Designing a nanobody against kappa-carrageenase

How does a nanobody hold a surface that mixes greasy side chains, charged groups and exposed backbone? This site on kappa-carrageenase, built mostly from strands and loops, poses that problem. Covering hydrocarbon pays, but every polar group taken out of water needs a new partner.

Target sequence: MTAKFEKTQGTVVSISATEASEANPAGITWLSTSCSAKELSYTGGQKDDIEVTTLCSTEKEMTNGLSAPAEMTINKNWSAYDDAQDSLMAAYETDTRRAVRVIFPSGNGFAYLAEVRQNSWSVATSGVVSASFTLRIIGKPIRIFAVNIPVTGVILDKTTASVSLGNSLQLTPTIAPTTATNKAVTWTSSNPANVMVSTAGVITALAVGTSTITVKTTDGGKTATCVVTVTA

Starting nanobody: DVQLVESGGGLVQAGGSLRLSCAASGFTFSDVIMYWGRQAPGKGREWVSFINNTGNAAAYASSVKGRFTISRDNAKNTLYLQMNNLKPEDTALYYCAKEDIYRGRSTPSWGQGTQVTVSS

Backbone model:
């Protein structure tokens, strides 16, 4: 099994505005840290069995044993006008819990219930004031799952084409909806001796005649065709 | 004027199925995270499921995972909850809610709810 990386751009990180008693409470005010957060890291509890999940910049795999409490660190730009920062500071000062929700661009993510154990700030030579919050994770995280958005259709840019012998033409499919999760396609030619088609949808005219080129979506088996005529 | 209107509730026998709908208007539906929540008589509100703005991320409360499926149709501004294998414990007022966390602050809005009653 090969692990895949999540891209960091577009990750949404949110903090509950007030005290939370569960990791993903509905109907509360959420405050985004996404525009000021520089780094978020999750470290599973030490020792034997740790559920460890990478967020913005790293990927980890899990291993077995007894769990210590997990920890999360949020490094961000400090700002006087940051409600999410204010909520984290209030959680530290009053010993109240906050919900934390992280959703990657893929749709995968996690929701956590957390205490804030440390609130610090610093001034670096970069000229930007930074803040760091260390959070203790309470209980098991709620997993947020990417949802497959099915293919509902495919169209080709051409339904007929005429190609001179020895020449090539690109057929370009458009998958509906544009947000479909799996846009992979396969190509077939009804007469490959006349017209061959590459895996990228490039047809090549090999002999005078016709062939029907079919694109088929891997998800949902949707099809579209182009009738290609080879001329001398 | 945000409006969220739930429908599809009713009386059903245990083991049965219902599909709830939430029609949304007054905001850009495709920009917001949507929730289903429920409230049983004499109990506090609990979350049931959520789905993000594009529909590519969802989560479920442990009590409903595997039985309920959340979905959305952004072209129709409609949120759905498919509820299968219903149990008497699922009896509650079911409501949809929206939030938009991309602005640095979300303000929840709630529908009025649709009653689901599951008889044994």
């Amino acid at each position: 099994m090969t692990a895949k990386f999540e891209k960091t751009q577009g990750t949404v990180v949110s903090i509950s505005a007030t005290e939370a008693s569960e990791a993903n409470p509905a109907g509360i005010t959420w405050l985004s840290t996404s525009c000021s957060a520089k780094e978020l890291s999750y470290t599973g509890g030490q020792k034997d069995d740790i559920e460890v999940t990478t967020l913005c910049s790293t990927e980890k795999e899990m291993t077995n044993g007894l769990s210590a409490p997990a920890e999360m660190t949020i490094n961000k730009n400090w700002s006087a006008y940051d409600d999410a920062q204010d909520s984290l500071m209030a959680a530290y000062e009053t010993d109240t819990r906050r919900a934390v929700r992280v959703i990657f661009p893929s749709g995968n993510g996690f929701a956590y219930l957390a205490e804030v154990r440390q609130n610090s700030w610093s001034v670096a030579t970069s000229g930007v004031v930074s803040a760091s919050f260390t959070l203790r994770i309470i209980g098991k995280p709620i997993r947020i799952f990417a949802v497959n958005i099915p293919v509902t259709g495919v169209i080709l840019d051409k339904t007929t084409a005429s190609v001179s012998l020895g020449n090539s033409l690109q057929l370009t499919p458009t998958i509906a909806p544009t947000t479909a999760t799996n846009k992979a396609v396969t190509w077939t030619s009804s007469n490959p001796a006349n017209v061959m088609v590459s895996t990228a949808g490039v047809i090549t005219a090999l002999a005078v005649g016709t062939s029907t080129i079919t694109v088929k979506t891997t998800d949902g088996g949707k099809t579209a065709t182009c009738v290609v005529t080879v001329t001398a | 004027d945000v409006q969220l209107v739930e429908s599809g509730g009713g009386l059903v026998q245990a083991g049965g199925s219902l599909r709830l709908s939430c029609a949304a208007s007054g905001f850009t539906f495709s920009d917001v995270i949507m929730y289903w929540g429920r409230q049983a008589p004499g109990k506090g509100r609990e979350w049931v499921s959520f789905i993000n703005n594009t529909g590519n991320a969802a989560a479920y409360a442990s009590s409903v995972k595997g039985r309920f499926t959340i979905s959305r149709d952004n072209a129709k501004n409609t949120l759905y909850l498919q509820m299968n294998n219903l149990k008497p414990e699922d009896t509650a007022l079911y409501y949809c809610a929206k939030e938009d966390i991309y602005r640095g602050r979300s303000t929840p809005s709630w529908g009025q709810g649709t009653q689901v009653t599951v008889s044994s």

All structures and changes in binding here are computed predictions, and none has been checked by measurement. Numbering runs sequentially along each chain and follows no antibody scheme. Each step makes substitutions in the incumbent, the best design so far, and is judged against it.

Step 1. Q: Does D100E sacrifice binding strength? A: No, predicted strength improves greatly. In the binder's CDR3, Asp100 has no steady contact with the target, and Glu100 only grazes target Trp30. The extra methylene may let the carboxylate sit more comfortably, but so light a contact does not explain so large a gain. D100E is carried forward.

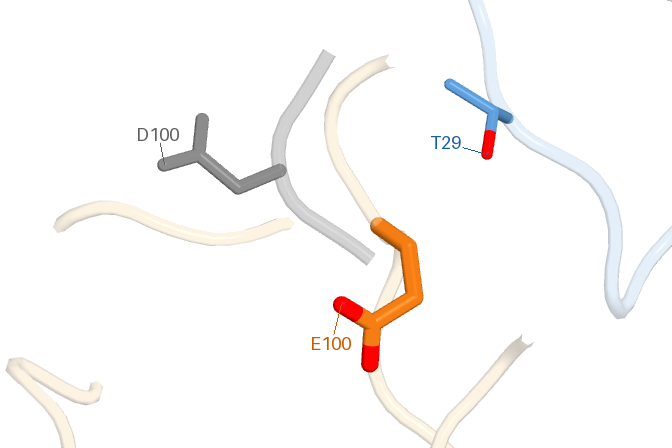
D100E near target Thr29, with the old binder laid onto the new pose, the old side chain gray, the new one orange and the target blue. Dashes in these pictures mark polar contacts in a single prediction; the text follows the consensus of the predictions, so the two can differ.

Step 2. Q: Is I101G/P108L a stronger or weaker binder than the incumbent? A: Much weaker, by prediction. In CDR3, Ile101 has no settled contact, while Pro108 rests against target Gly27. The variant cannot be placed reliably on the target. Adding glycine and removing proline could both loosen the loop, though their effects cannot be separated. The incumbent stays.

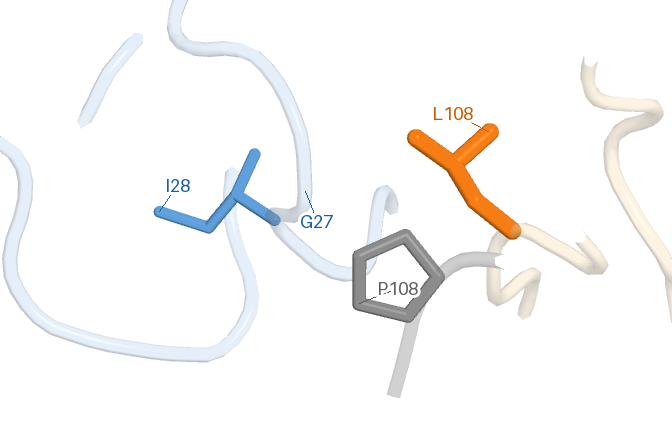
P108L beside target Gly27 and Ile28.

Step 3. Q: In what direction, if any, would I33F/T54I move binding? A: Upward, in the prediction. In CDR1, Ile33 only brushes target Arg101, whereas Phe33 lies against target Arg101 and Ile103. In CDR2, position 54 grazes target Ile149 before and after. An aromatic face suits arginine's flat guanidinium and isoleucine's hydrocarbon, which offers a plausible reason, but neither substitution is tested alone. Both are kept.

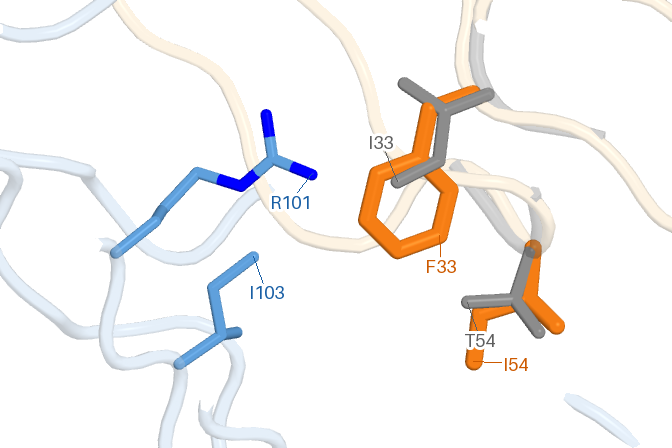
I33F/T54I with target Arg101 and Ile103.

Step 4. Q: Does A57N cost binding strength? A: Yes, predicted strength falls sharply. Ala57 in CDR2 fits against target Ile103 and Gly107, and with asparagine no dependable pose emerges. A methyl group can nestle close to a glycine, where a larger, polar amide probably finds neither room nor partners. Alanine stays.

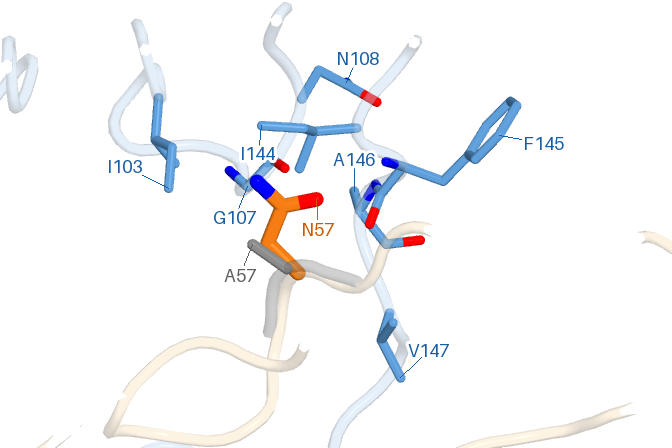
A57N laid onto the earlier design's pose, among target Ile103, Gly107, Asn108 and Ile144 through Val147.

Step 5. Q: Does E100Y/S106H bind more strongly or more weakly than the incumbent? A: Neither, it is predicted to be about on par. In the incumbent's CDR3, Glu100 now shares a backbone hydrogen bond with target Trp30, and the Ser106 backbone bonds to target Thr29. Tyr100 only skims those two target residues, and His106 makes no lasting contact. Apparently these bonds are dispensable or their loss is offset. Neither substitution is kept.

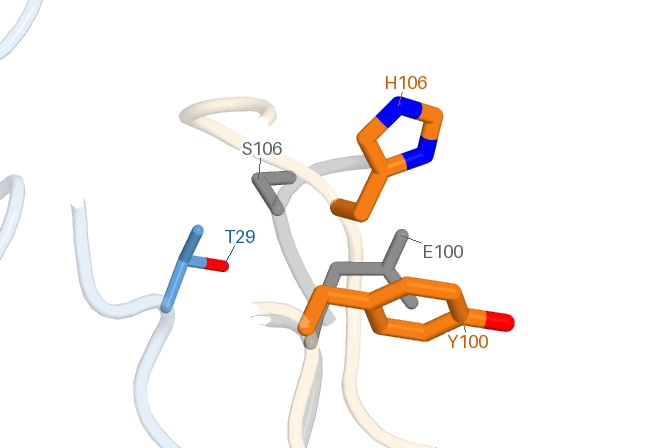
E100Y/S106H near target Thr29.

Step 6. Q: Which way, if any, would E99L/Y102L move binding? A: Steeply downward, as computed. Glu99 in CDR3 forms a salt bridge with target Arg101 and lies against target Trp30, hydrogen bonding to it, while binder Tyr102 grazes that tryptophan. In the variant the pose shifts: Leu99 brushes target Trp121, Leu102 meets target Tyr92 through packing and a backbone hydrogen bond, and binder Ser106 loses its bond to target Thr29. Leucine cannot pair with arginine's charge, which may unseat the loop, although Y102L could contribute. The incumbent stands.

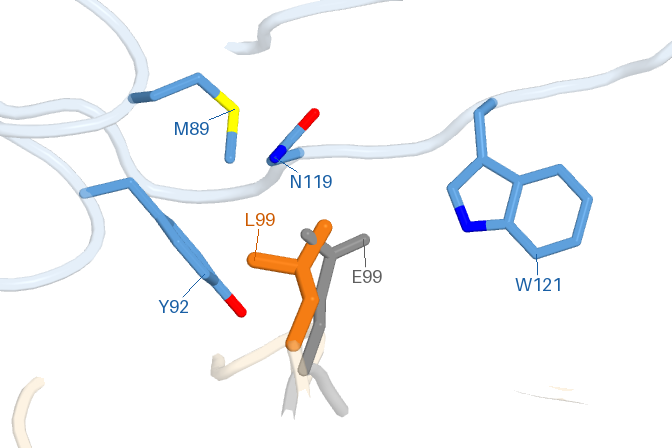
E99L with target Met89, Tyr92, Asn119 and Trp121, the old binder laid onto the new pose.

Step 7. Q: Does N56M/A57T sacrifice binding strength? A: Yes, the predicted loss is large. Asn56 in CDR2 hydrogen bonds to the backbone of target Pro105, pairs its own backbone with that of target Val147, and leans on target Ile149. Binder Ala57 sits against target Ile103 and Gly107. The variant has no trustworthy placement. Methionine lacks the bonding amide and branched threonine may crowd the alanine's space, so either could be responsible. Both are dropped.

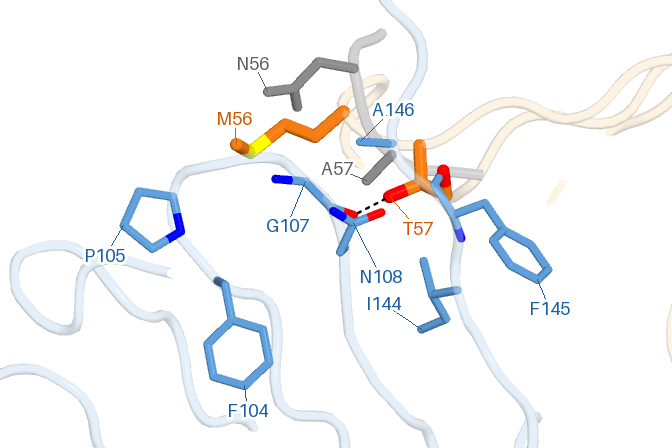
N56M/A57T among target residues including Pro105, Gly107, Ile144 and Phe145.

Step 8. Q: Is Y35N/G55I stronger or weaker than the incumbent? A: It is modelled as far weaker. Tyr35 in CDR1 hydrogen bonds to target Asn24, Arg101 and the Pro25 backbone, and covers target Pro25 and Ala26. Asn35 retains only the Ala26 contact. In CDR2, Ile55 grazes target Val147 and Ile149, as glycine does, plus Thr181. Binder Phe33, Trp47 and Asn56 each lose a contact too. Asparagine is probably too short to serve tyrosine's network, though G55I may share the blame. The incumbent remains.

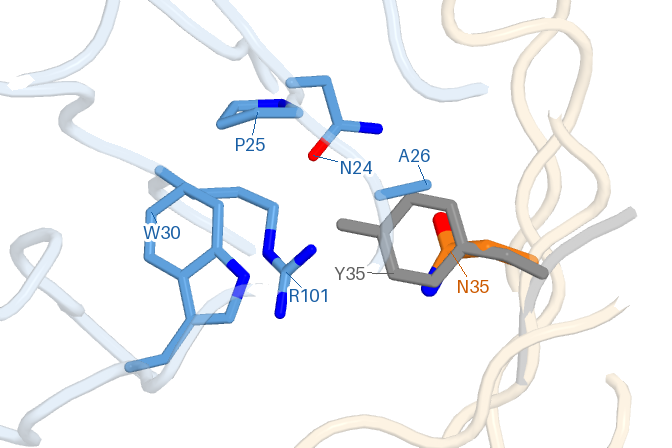
Y35N with target Asn24, Pro25, Ala26, Trp30 and Arg101.

Step 9. Q: In what direction, if any, would A58V/E100M move binding? A: In none; predicted binding stays roughly put. Val58 in CDR2 preserves alanine's backbone hydrogen bond with target Phe145 and adds packing against target Val147. Met100 gives up glutamate's backbone bond and merely brushes target Trp30. The bonds from binder Trp47 to target Glu22 and from binder Asn56 to target Pro105 also go. Gains and losses may cancel, and the incumbent is retained.

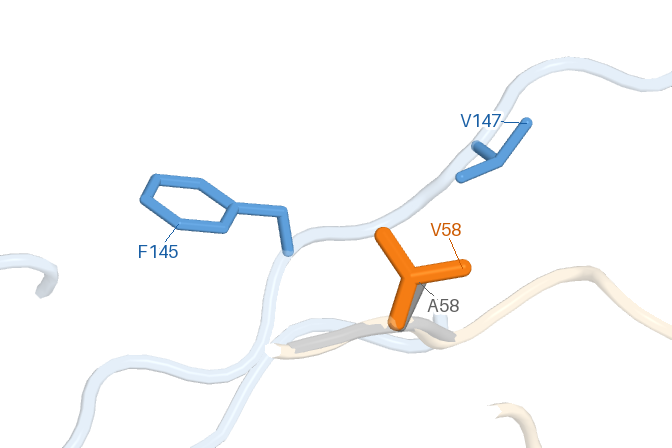
A58V beside target Phe145 and Val147.

Step 10. Q: Does A58D/I101Y give up binding strength? A: Yes, a great deal by prediction. Like valine, Asp58 keeps the backbone bond with target Phe145 and reaches target Val147. Binder position 101 grazes target Trp30 before and after. The same Trp47 and Asn56 bonds vanish as in step 9, and binder Phe50 also parts from target Arg101. Pressing a carboxylate against hydrocarbon may be the extra cost, but the tyrosine cannot be excluded. Neither substitution survives.

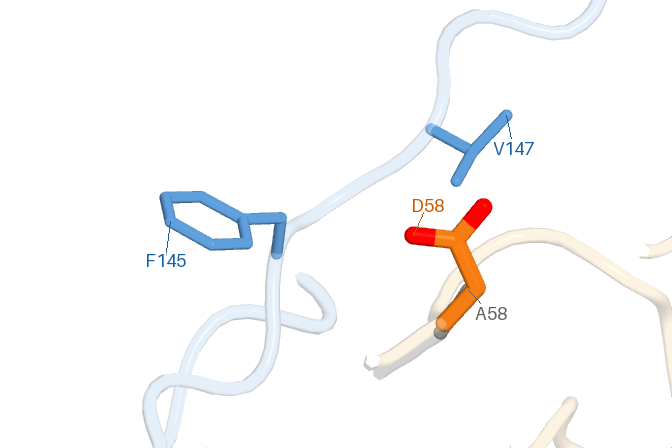
A58D beside target Phe145 and Val147.

Step 11. Q: Is E100N/I101Q a stronger or weaker binder than the incumbent? A: Stronger, as predicted. Asn100 keeps glutamate's backbone bond with target Trp30 and adds packing against target Thr29, although binder Ser106 loses its bond to that threonine. Binder Gln101 touches target Trp30 lightly, as isoleucine does. A neutral amide may be cheaper to cover than a carboxylate, and glutamine may suit a position with little to pack against, but the gain belongs to the pair. Both are carried forward.

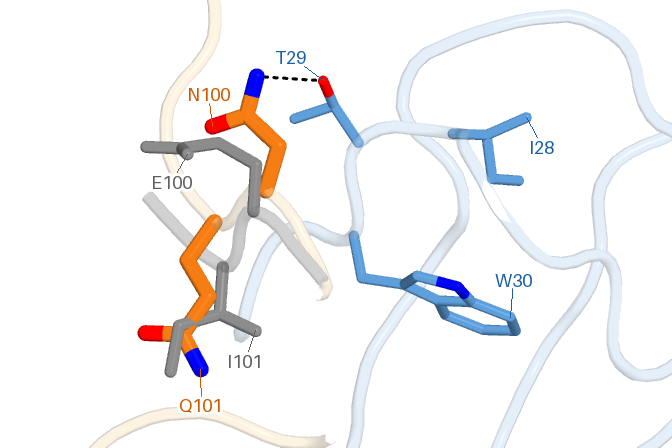
E100N/I101Q with target Ile28, Thr29 and Trp30.

Step 12. Q: Which way, if any, would F33Y/N100L shift binding? A: Computed binding stays about level. Tyr33 lies against target Arg101 as phenylalanine does, and Leu100 keeps both the packing with target Thr29 and the backbone bond with target Trp30. At target Asn24, binder Trp47 gains a bond to the backbone while binder Tyr35 loses packing. A ring at 33 and the main chain at 100 are preserved, which may explain the tolerance. The incumbent is unchanged.

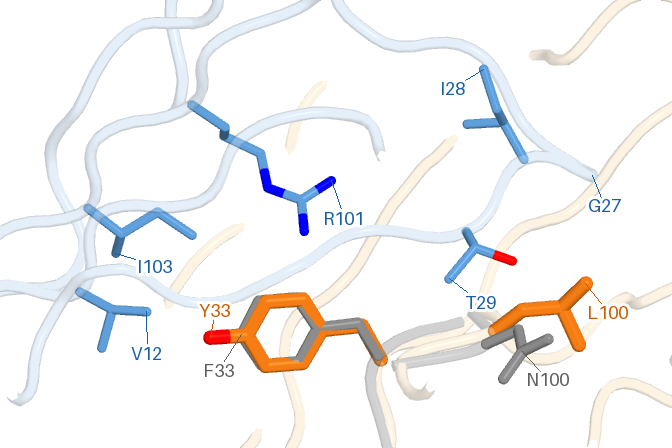
F33Y/N100L with target residues including Ile28, Thr29, Arg101 and Ile103.

Step 13. Q: Does E99R/N100D sacrifice binding strength? A: Yes, severely in the prediction. The incumbent's Glu99 pairs with target Arg101 and rests on target Trp30, while its Asn100 engages target Thr29 and Trp30. The variant yields no reliable pose. Arginine at 99 would plausibly turn attraction into repulsion, and position 100 returns to the aspartate that fares worse in step 1, so both may hurt. Both are discarded.

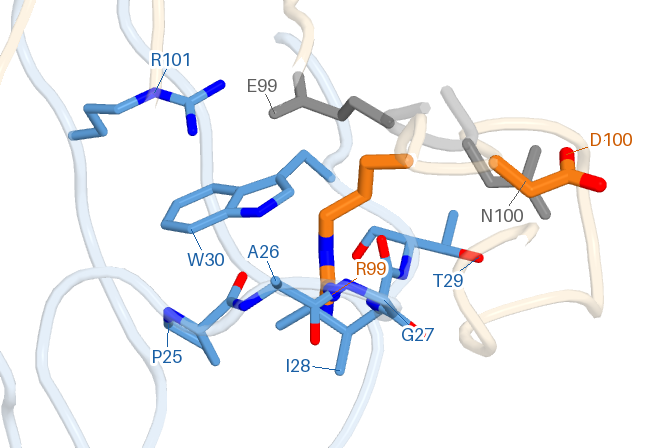
E99R/N100D laid onto the earlier design's pose, near target Pro25 through Trp30 and Arg101.

Step 14. Q: Is A59W/E99M stronger or weaker than the incumbent? A: It is expected to be far weaker. Ala59 in CDR2 sits against target Ile144, and binder Glu99 supplies the salt bridge to target Arg101. The variant's placement is too uncertain to assign contacts. Tryptophan may be too bulky and methionine carries no charge, so either could account for the drop. The incumbent holds.

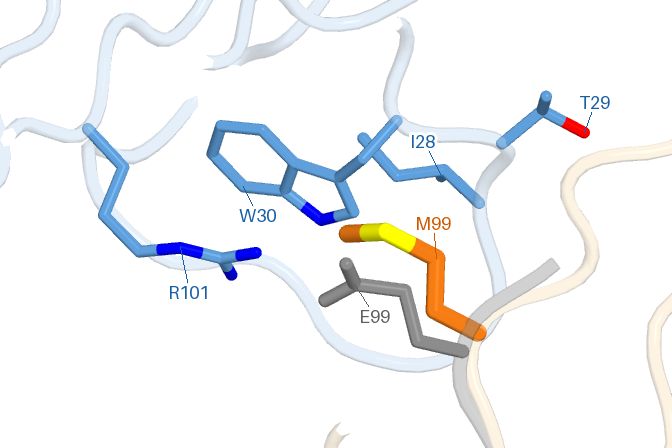
E99M laid onto the earlier design's pose, with target Ile28, Thr29, Trp30 and Arg101.

The best design overall comes from step 11 and carries I33F/T54I/D100N/I101Q. It is predicted to bind far better than the start, and its interface is modelled with moderate confidence.

Final nanobody: DVQLVESGGGLVQAGGSLRLSCAASGFTFSDVFMYWGRQAPGKGREWVSFINNIGNAAAYASSVKGRFTISRDNAKNTLYLQMNNLKPEDTALYYCAKENQYRGRSTPSWGQGTQVTVSS

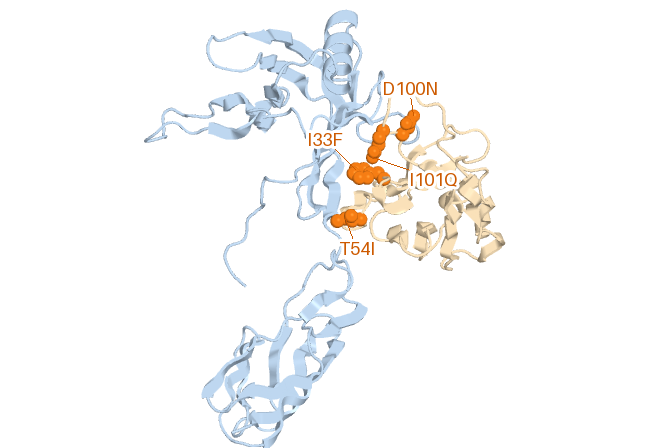
The whole final complex, with the target pale blue, the binder pale orange and side chains that differ from the start as orange spheres.

What, then, does this target want? The predictions favor surrounding target Arg101 with a carboxylate at binder position 99, a hydrogen-bonding tyrosine at 35, and aromatic rings at 33 and 50. Every variant lacking Glu99 or Tyr35 fares far worse, though each carries a second substitution. The binder's framework adds Trp47 against target Asn24 and Ile142, and Lys65 against target Phe145; these two, like Phe50, are never varied.

In CDR2, the predictions favor a close approach that pairs the backbone of binder positions 56 and 58 with target Val147 and Phe145. That means keeping Asn56, Ala57 and Ala59, with alanine or valine at 58, while Ile54 rests on target Thr179. In CDR3, position 100 accepts varied side chains, with Asn100 and Gln101 the pair retained.

The predictions argue against enlarging binder position 57 and against aspartate at 100, both seen in single substitutions. From paired substitutions, and so less firmly, they discourage removing the negative charge at 99, shortening Tyr35, placing aspartate at 58 or bulk at 59, and loosening CDR3.